# Substitutions in a minibinder against the ribonuclease P protein

The surface this binder covers runs along the exposed edge of a β-strand, across the neighboring sheet and onto the flanking helices. It is rich in arginine, with nonpolar patches between the charges. The target is the ribonuclease P protein component from an Actinomycetota bacterium, and the binder is a 73-residue miniprotein.

Target sequence: MLARDQRLHPRSRVRSTIRHGRRVRSGPIVVHYVPDLARPRAAVVVGRGFGGAVQRHRRQRQVRHALADVWDRLPGGSYVVRALPADATYQELTHSLEAAVSRL

Starting binder: MEIYEFSEEELISSASDEREEIVFYALMLLIAVEDGEMSAEEAKREFEKKVDGDEEKLAIFEEVKRDFLAASS

Co-folded model of the target and the binder:
């Protein structure tokens, strides 16, 4: 069972996952993973270099939808998916995510 | 389905104190170098701007770099 402070501080958990997690780059994304939970939890982080807030929010939504597509197949644990500034379609993001998860 | 959304700036600025913020910022720069998104020289210049040239804080970058490289080997 996670300590209450850890459950109440999602940003701290995300930083820890980036710092300590297994790191796999797949095309326009990088996945950080720690097998620390029975069920999956995820955060989407848009990398530096995106032009503006609209572009960042659009990419966050795309990655969130890609995560939703694969969610039932994810091993338990904490995931951080960092989106790099390269152009990508939703289908490319979904395939990149599947490839990254397969290498975890 | 529990999915959060953050920017890098939000993650950096939400650190519990200035040292944690600076350490995490250094880590993110080093990851960017490893990912090919930035040169090592660019990362050092960005860190220097973040800390306004403070010599004690500049030493933190070298500590994080040493630990990052050790963990990656």
């Amino acid at each position: 069972m996670l300590a209450r402070d850890q459950r109440l501080h999602p940003r701290s958990r995300v930083r820890s996952t980036i710092r300590h997690g297994r790191r796999v780059r797949s095309g326009p994304i990088v996945v950080h993973y720690v097998p620390d939970l029975a069920r999956p939890r995820a955060a989407v982080v848009v990398g530096r270099g995106f032009g503006g807030a609209v572009q960042r929010h659009r990419r966050q939504r795309q990655v969130r939808h890609a995560l939703a597509d694969v969610w039932d197949r994810l091993p338990g644990g904490s995931y951080v998916v960092r989106a790099l500034p390269a152009d990508a379609t939703y289908q490319e993001l979904t395939h990149s995510l599947e490839a990254a998860v397969s290498r975890l | 389905m529990e999915i959060y959304e953050f920017s890098e700036e939000e993650l950096i600025s939400s650190a519990s104190d200035e040292r944690e913020e600076i350490v995490f910022y250094a880590l993110m720069l080093l990851i960017a170098v490893e990912d090919g998104e930035m040169s090592a020289e660019e990362a050092k210049r960005e860190f220097e701007k973040k800390v306004d040239g403070d010599e004690e804080k500049l030493a933190i970058f070298e500590e994080v770099k040493r630990d990052f490289l050790a963990a990656s080997s």

Every structure and binding change described here is computed rather than measured.

In the starting model, the binder's first strand pairs with the target strand at Ala42, Val44 and Val46. Its first two helices lie against the target's Arg11 to Arg19 stretch and reach across to Arg23, Arg25 and Arg82. Each variant is compared with the reference, meaning the best design so far.

## D35E

Following D35E, the target is predicted to be bound better than by the starting design. Asp35, in the binder's second helix, makes a backbone hydrogen bond to the target's Arg25 and a salt bridge with Arg82. Glutamate keeps both and also rests against the target's Val30. Its extra methylene may help it fit this part of the sheet while preserving the charge. This variant becomes the reference.

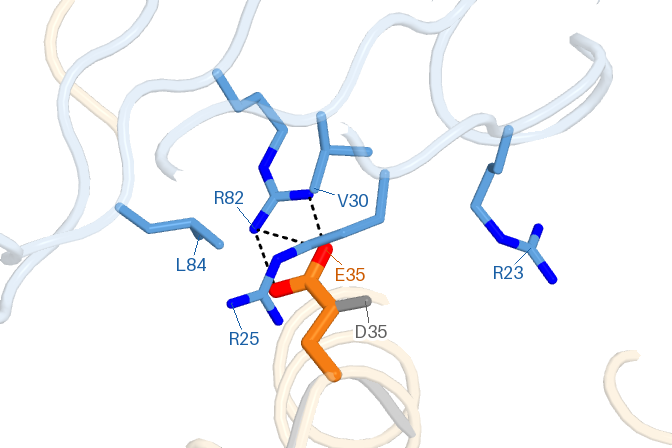
D35E beside target Arg23, Arg25, Val30, Arg82 and Leu84, with the old side chain gray, the new one orange and target residues blue, as in all close-ups. Dashes in these pictures mark polar contacts in a single prediction; only those that persist from model to model count as bonds in the text.

## M1H

Applied to the reference, M1H is binding-neutral in the prediction. The binder's N-terminal methionine lies against Ala68 and Trp71 on a target helix. Histidine touches both and adds a hydrogen bond to Trp71, while the binder's Glu10 gains a salt bridge with target Arg11. These polar additions bring no clear advantage, so Met1 stays.

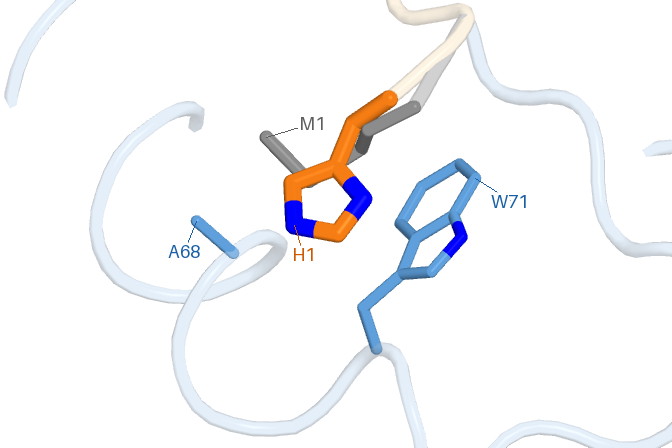
M1H with target Ala68 and Trp71.

## A15K

A15K is predicted to be unfavorable for binding. Ala15, in the loop after the binder's first helix, only grazes the target's Arg15, and lysine finds no lasting partner.

The neighbors shift too. The binder's Ser14 loses its contact with target Arg11 and its hydrogen bond to Arg15. Binder Leu11 moves its side-chain contact from Arg11 to Arg15, although it and Glu10 gain backbone hydrogen bonds to Arg11. A positive charge so near these arginines plausibly unsettles the segment. Ala15 is retained.

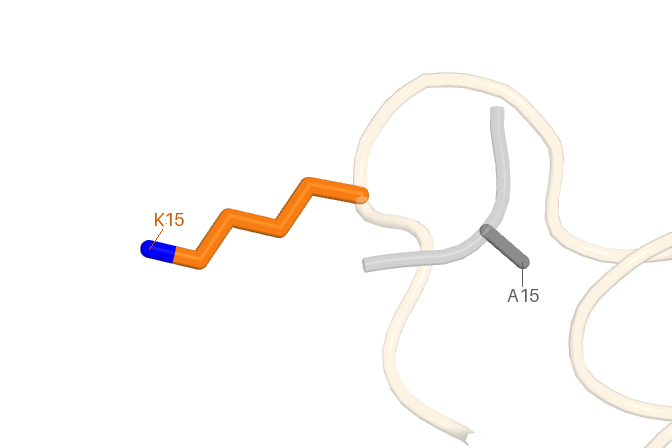
A15K, with the old binder laid onto the new pose and no target residue near enough to draw.

## E2Y

If E2Y is made, the binder is expected to bind the target less well. In the binder's first strand, Glu2 and its replacement both lie along the target's Arg41 and make a backbone hydrogen bond with Ala42, so the contacts do not explain the decline. Losing a negative charge beside an arginine is one possible cause. The reference keeps Glu2.

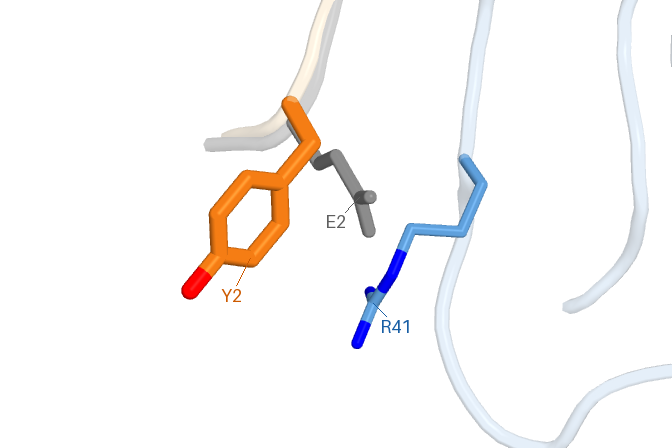
E2Y with target Arg41.

## E8R

With E8R in place, the binder is predicted to hold the target far more loosely. Glu8, in the binder's first helix, sits in light contact with the target's Val45, Val46, Gly47 and Arg48. Arginine brushes only Val45 and Gly47.

The effects spread across the interface. Binder Leu11 loses target Val45, Met28 loses Arg82, and Ile31 shifts from Arg23 to Arg82. Binder Val23 picks up target Arg19 and Glu34 pairs with Arg82, but these gains do not compensate. Reversing the charge near Arg48 probably introduces repulsion, showing how a lightly touching residue can still matter. Glu8 stays.

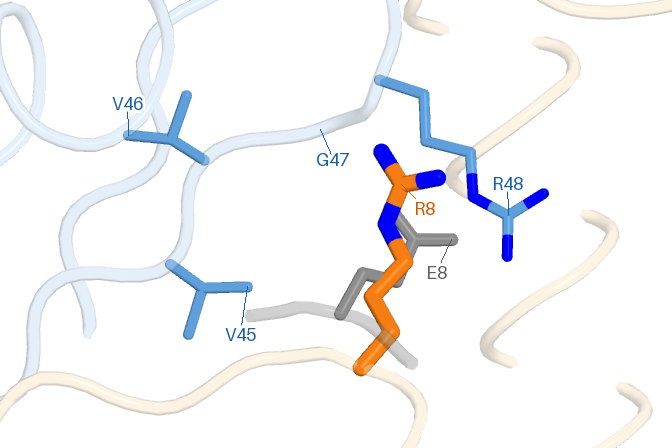
E8R with target Val45, Val46, Gly47 and Arg48.

## Y4L

The computed verdict on Y4L is affinity-neutral. Tyr4 sits in the middle of the binder's paired strand, with backbone hydrogen bonds to the target's Ala42 and Val44 and its side chain against Pro10 and Ala43. Leucine preserves the pairing and the Ala43 contact but no longer reaches Pro10. That contact appears dispensable, though with nothing gained the reference keeps tyrosine.

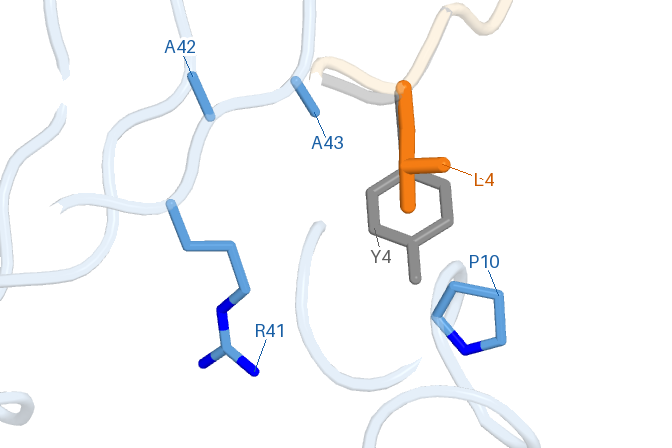
Y4L with target Pro10, Arg41, Ala42 and Ala43.

## F24E

Following F24E, predicted binding is much worse than for the reference. Phe24 projects from the binder's second helix onto the target's Arg15 and Ile18. The variant has no reliable modelled placement, so its contacts cannot be described.

An acid might seem a good match for Arg15, but arginine also has a nonpolar stem. Together with Ile18, that stem offers a surface suited to an aromatic ring, where burying a carboxylate would probably be costly. Phe24 remains.

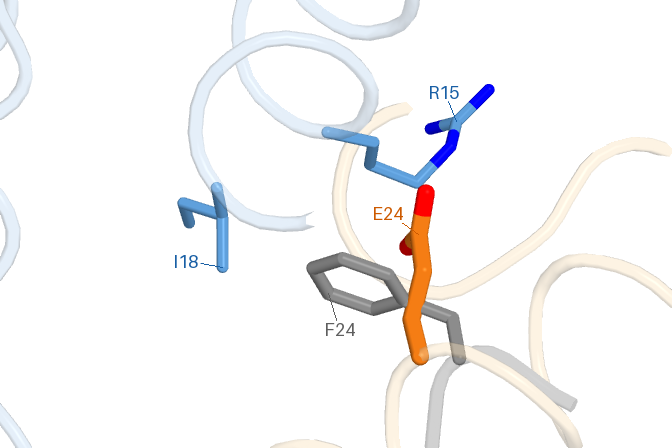
F24E laid onto the earlier design's pose, with target Arg15 and Ile18.

## A15V

Applied to the reference, A15V leaves predicted binding about the same. Valine makes fuller contact with the target's Arg15 than alanine does. Binder Leu11 also gains contact with Arg15, while Ser14 loses its contact with Arg11. Set beside the lysine result, this suggests that the loop accepts a small neutral side chain more readily than a long positive one. The reference is unchanged.

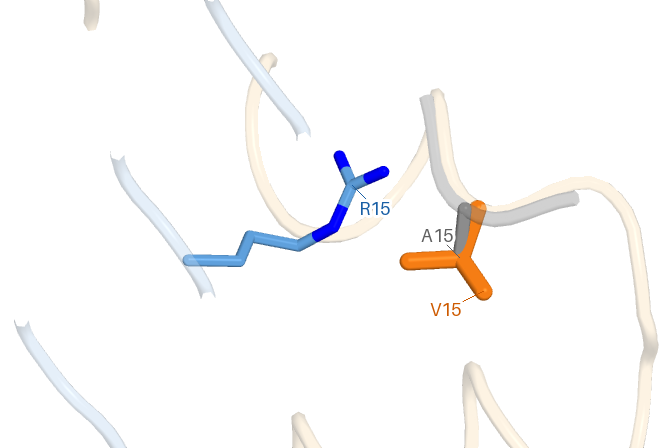
A15V with target Arg15.

## M1F

M1F is strongly unfavorable for modelled binding. Phenylalanine at the binder's N-terminus touches the target's Ala68 and Trp71, just as methionine does, so the contacts leave the drop unexplained. Since histidine is tolerated, a ring as such is not the problem. The larger, wholly nonpolar ring may simply fit less well. Met1 is kept.

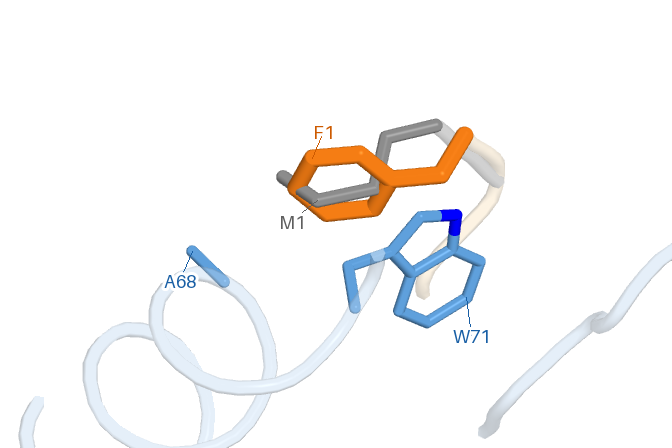
M1F with target Ala68 and Trp71.

## S7V

If S7V is made, the binder is expected to bind far worse. Ser7 ends the binder's first strand and lightly touches the target's Val45, Val46 and Gln60. The valine variant cannot be placed on the target with confidence, so any explanation is tentative. Serine is small and often caps the start of a helix, as it might here just before Glu8. Valine lacks the hydroxyl for that role and could also crowd the junction. Ser7 stays.

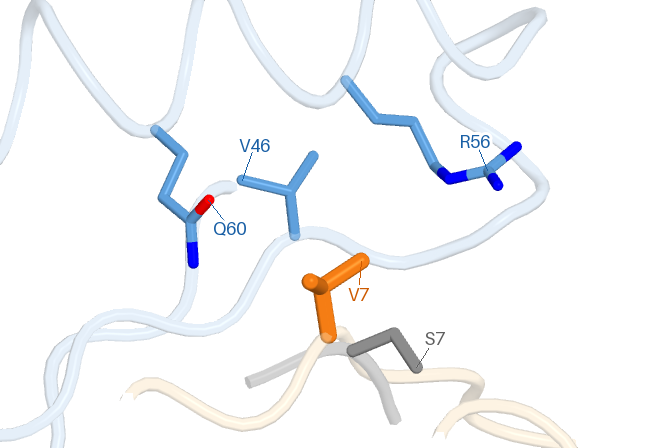
S7V with target Val46, Arg56 and Gln60.

## E34K

With E34K in place, the binder is predicted to hold the target about as before. Glu34, in the binder's second helix, forms a salt bridge with the target's Arg23, and lysine puts a like charge there instead.

Other binder acids rearrange. Glu35 leaves the target's Val30 and Arg82 to pair with Arg23, while Glu8 takes up Arg82. This exchange of partners may be why the charge reversal is tolerated. It is not carried forward.

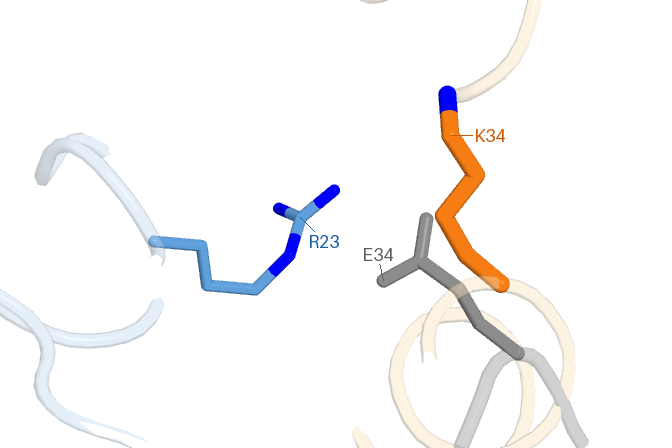
E34K with target Arg23.

## Y4E

Y4E comes out as affinity-neutral in the prediction. Glutamate gives up the tyrosine's contacts with target Pro10 and Ala43 and forms a salt bridge with target Arg13. The backbone hydrogen bonds to Ala42 and Val44 persist. With aromatic, aliphatic and acidic residues all faring alike, this position seems to contribute mainly through its backbone. Tyr4 remains in the reference.

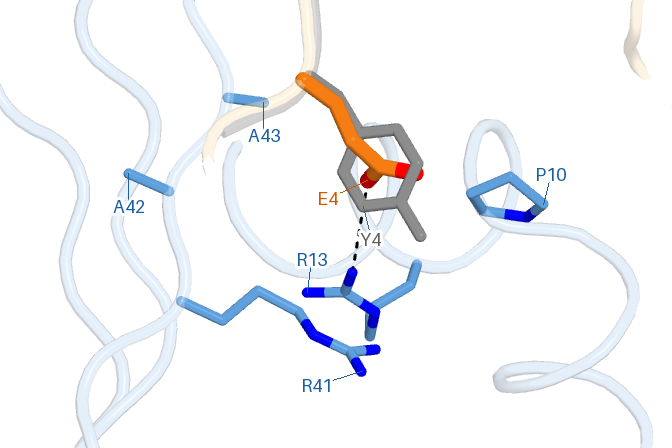
Y4E with target Pro10, Arg13, Arg41, Ala42 and Ala43.

## M1V

Following M1V, the target is predicted to be bound much less well than by the reference. Valine still touches the target's Trp71 but loses Ala68, and the binder's neighboring Glu2 no longer lies against target Arg41. A short, branched side chain probably cannot span the patch. Phenylalanine does span it and also fares badly, so shape seems to matter as well as reach. Met1 is retained.

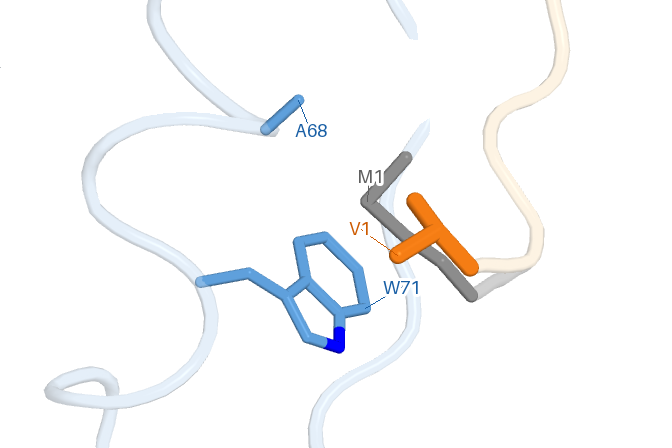
M1V with target Ala68 and Trp71.

## I31L

Applied to the reference, I31L favors binding in the model. Ile31, in the binder's second helix, rests against the target's Arg23, whereas leucine contacts both Arg23 and Arg82.

Along the same face, binder Leu27 gains target Ile18 as Met28 loses it, Glu35 reaches Leu84, and Glu37 meets Pro85. Leucine has the same size as isoleucine but branches farther from the backbone, which may let the helix settle more closely against the arginine stems. The reference now carries D35E/I31L.

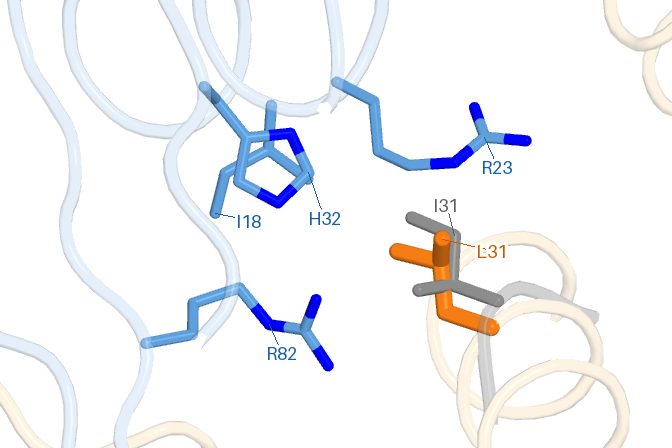
I31L with target Ile18, Arg23, His32 and Arg82.

## L11I

L11I is predicted to be neutral for binding. Leu11, in the binder's first helix, nestles against the target's Arg11, Val14 and Val45 and makes a backbone hydrogen bond to Arg15. Isoleucine keeps Arg11 and Val14, loses Val45, and touches Arg15 without that hydrogen bond.

Elsewhere, binder Phe6 gains a backbone hydrogen bond with target Val46, Phe24 reaches Arg19, and Met28 regains Ile18. The gains and losses appear to balance, and Leu11 stays.

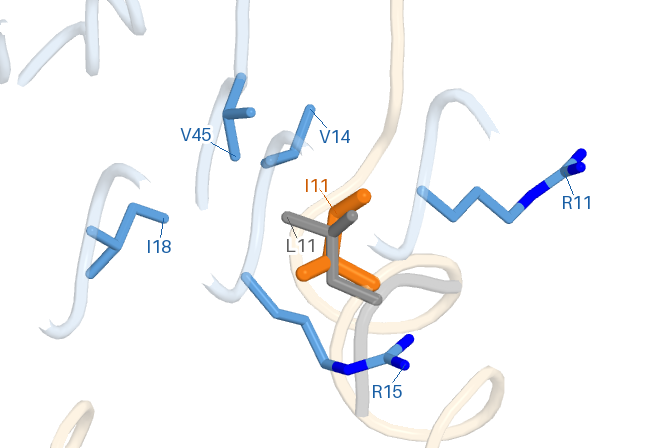
L11I with target Arg11, Val14, Arg15, Ile18 and Val45.

## E35D

If E35D is made, the binder is expected to bind about equally well. Restoring aspartate, now alongside Leu31, preserves the backbone hydrogen bond to target Arg25, the salt bridge with Arg82 and the contact with Leu84, but gives up Val30. Binder Leu31 gains target His32, while Glu8 loses its salt bridge with Arg48 and Met28 loses Arg82.

Glutamate's earlier advantage therefore seems to depend on its neighbors. With leucine at position 31, either acid serves, and the reference keeps Glu35.

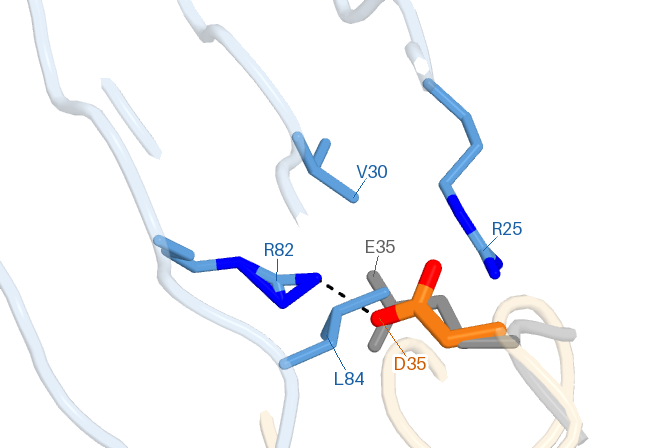
E35D with target Arg25, Val30, Arg82 and Leu84.

## The resulting design

The best design overall is D35E/I31L. It is predicted to bind far better than the starting binder, and its interface is modelled with confidence.

Final binder: MEIYEFSEEELISSASDEREEIVFYALMLLLAVEEGEMSAEEAKREFEKKVDGDEEKLAIFEEVKRDFLAASS

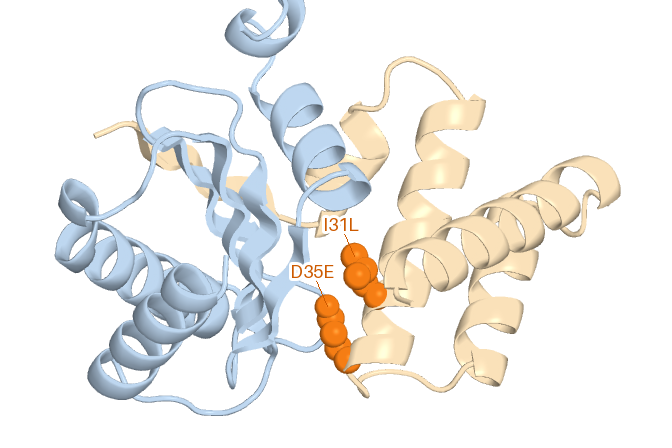
The whole final complex, with the target pale blue, the binder pale orange and the side chains that differ from the start as orange spheres.

## What this target wants from a binder

The predictions favor a binder strand paired with the target at Ala42 and Val44. The side chain at binder position 4 can vary, but Glu2 is preferred to tyrosine and Ser7 strongly preferred to valine. Against the target's Ala68 and Trp71, position 1 accepts methionine or histidine, while phenylalanine and valine are best avoided. Binder Ile3, Glu5 and Phe6 also line this interface, although their preferences are untested.

On the binder's helices, the predictions favor nonpolar side chains against arginine stems and the hydrophobic residues around them. That means leucine or isoleucine at 11, phenylalanine rather than an acid at 24, and leucine at 31, where it reaches target Arg23 and Arg82.

Charge preferences are local. The models favor Glu8 near target Arg48 and an acid at 35 near Arg82, with a small neutral residue at binder position 15. Arginine at 8 and lysine at 15 reduce predicted binding, whereas lysine at 34 is tolerated, perhaps because nearby acids can change partners.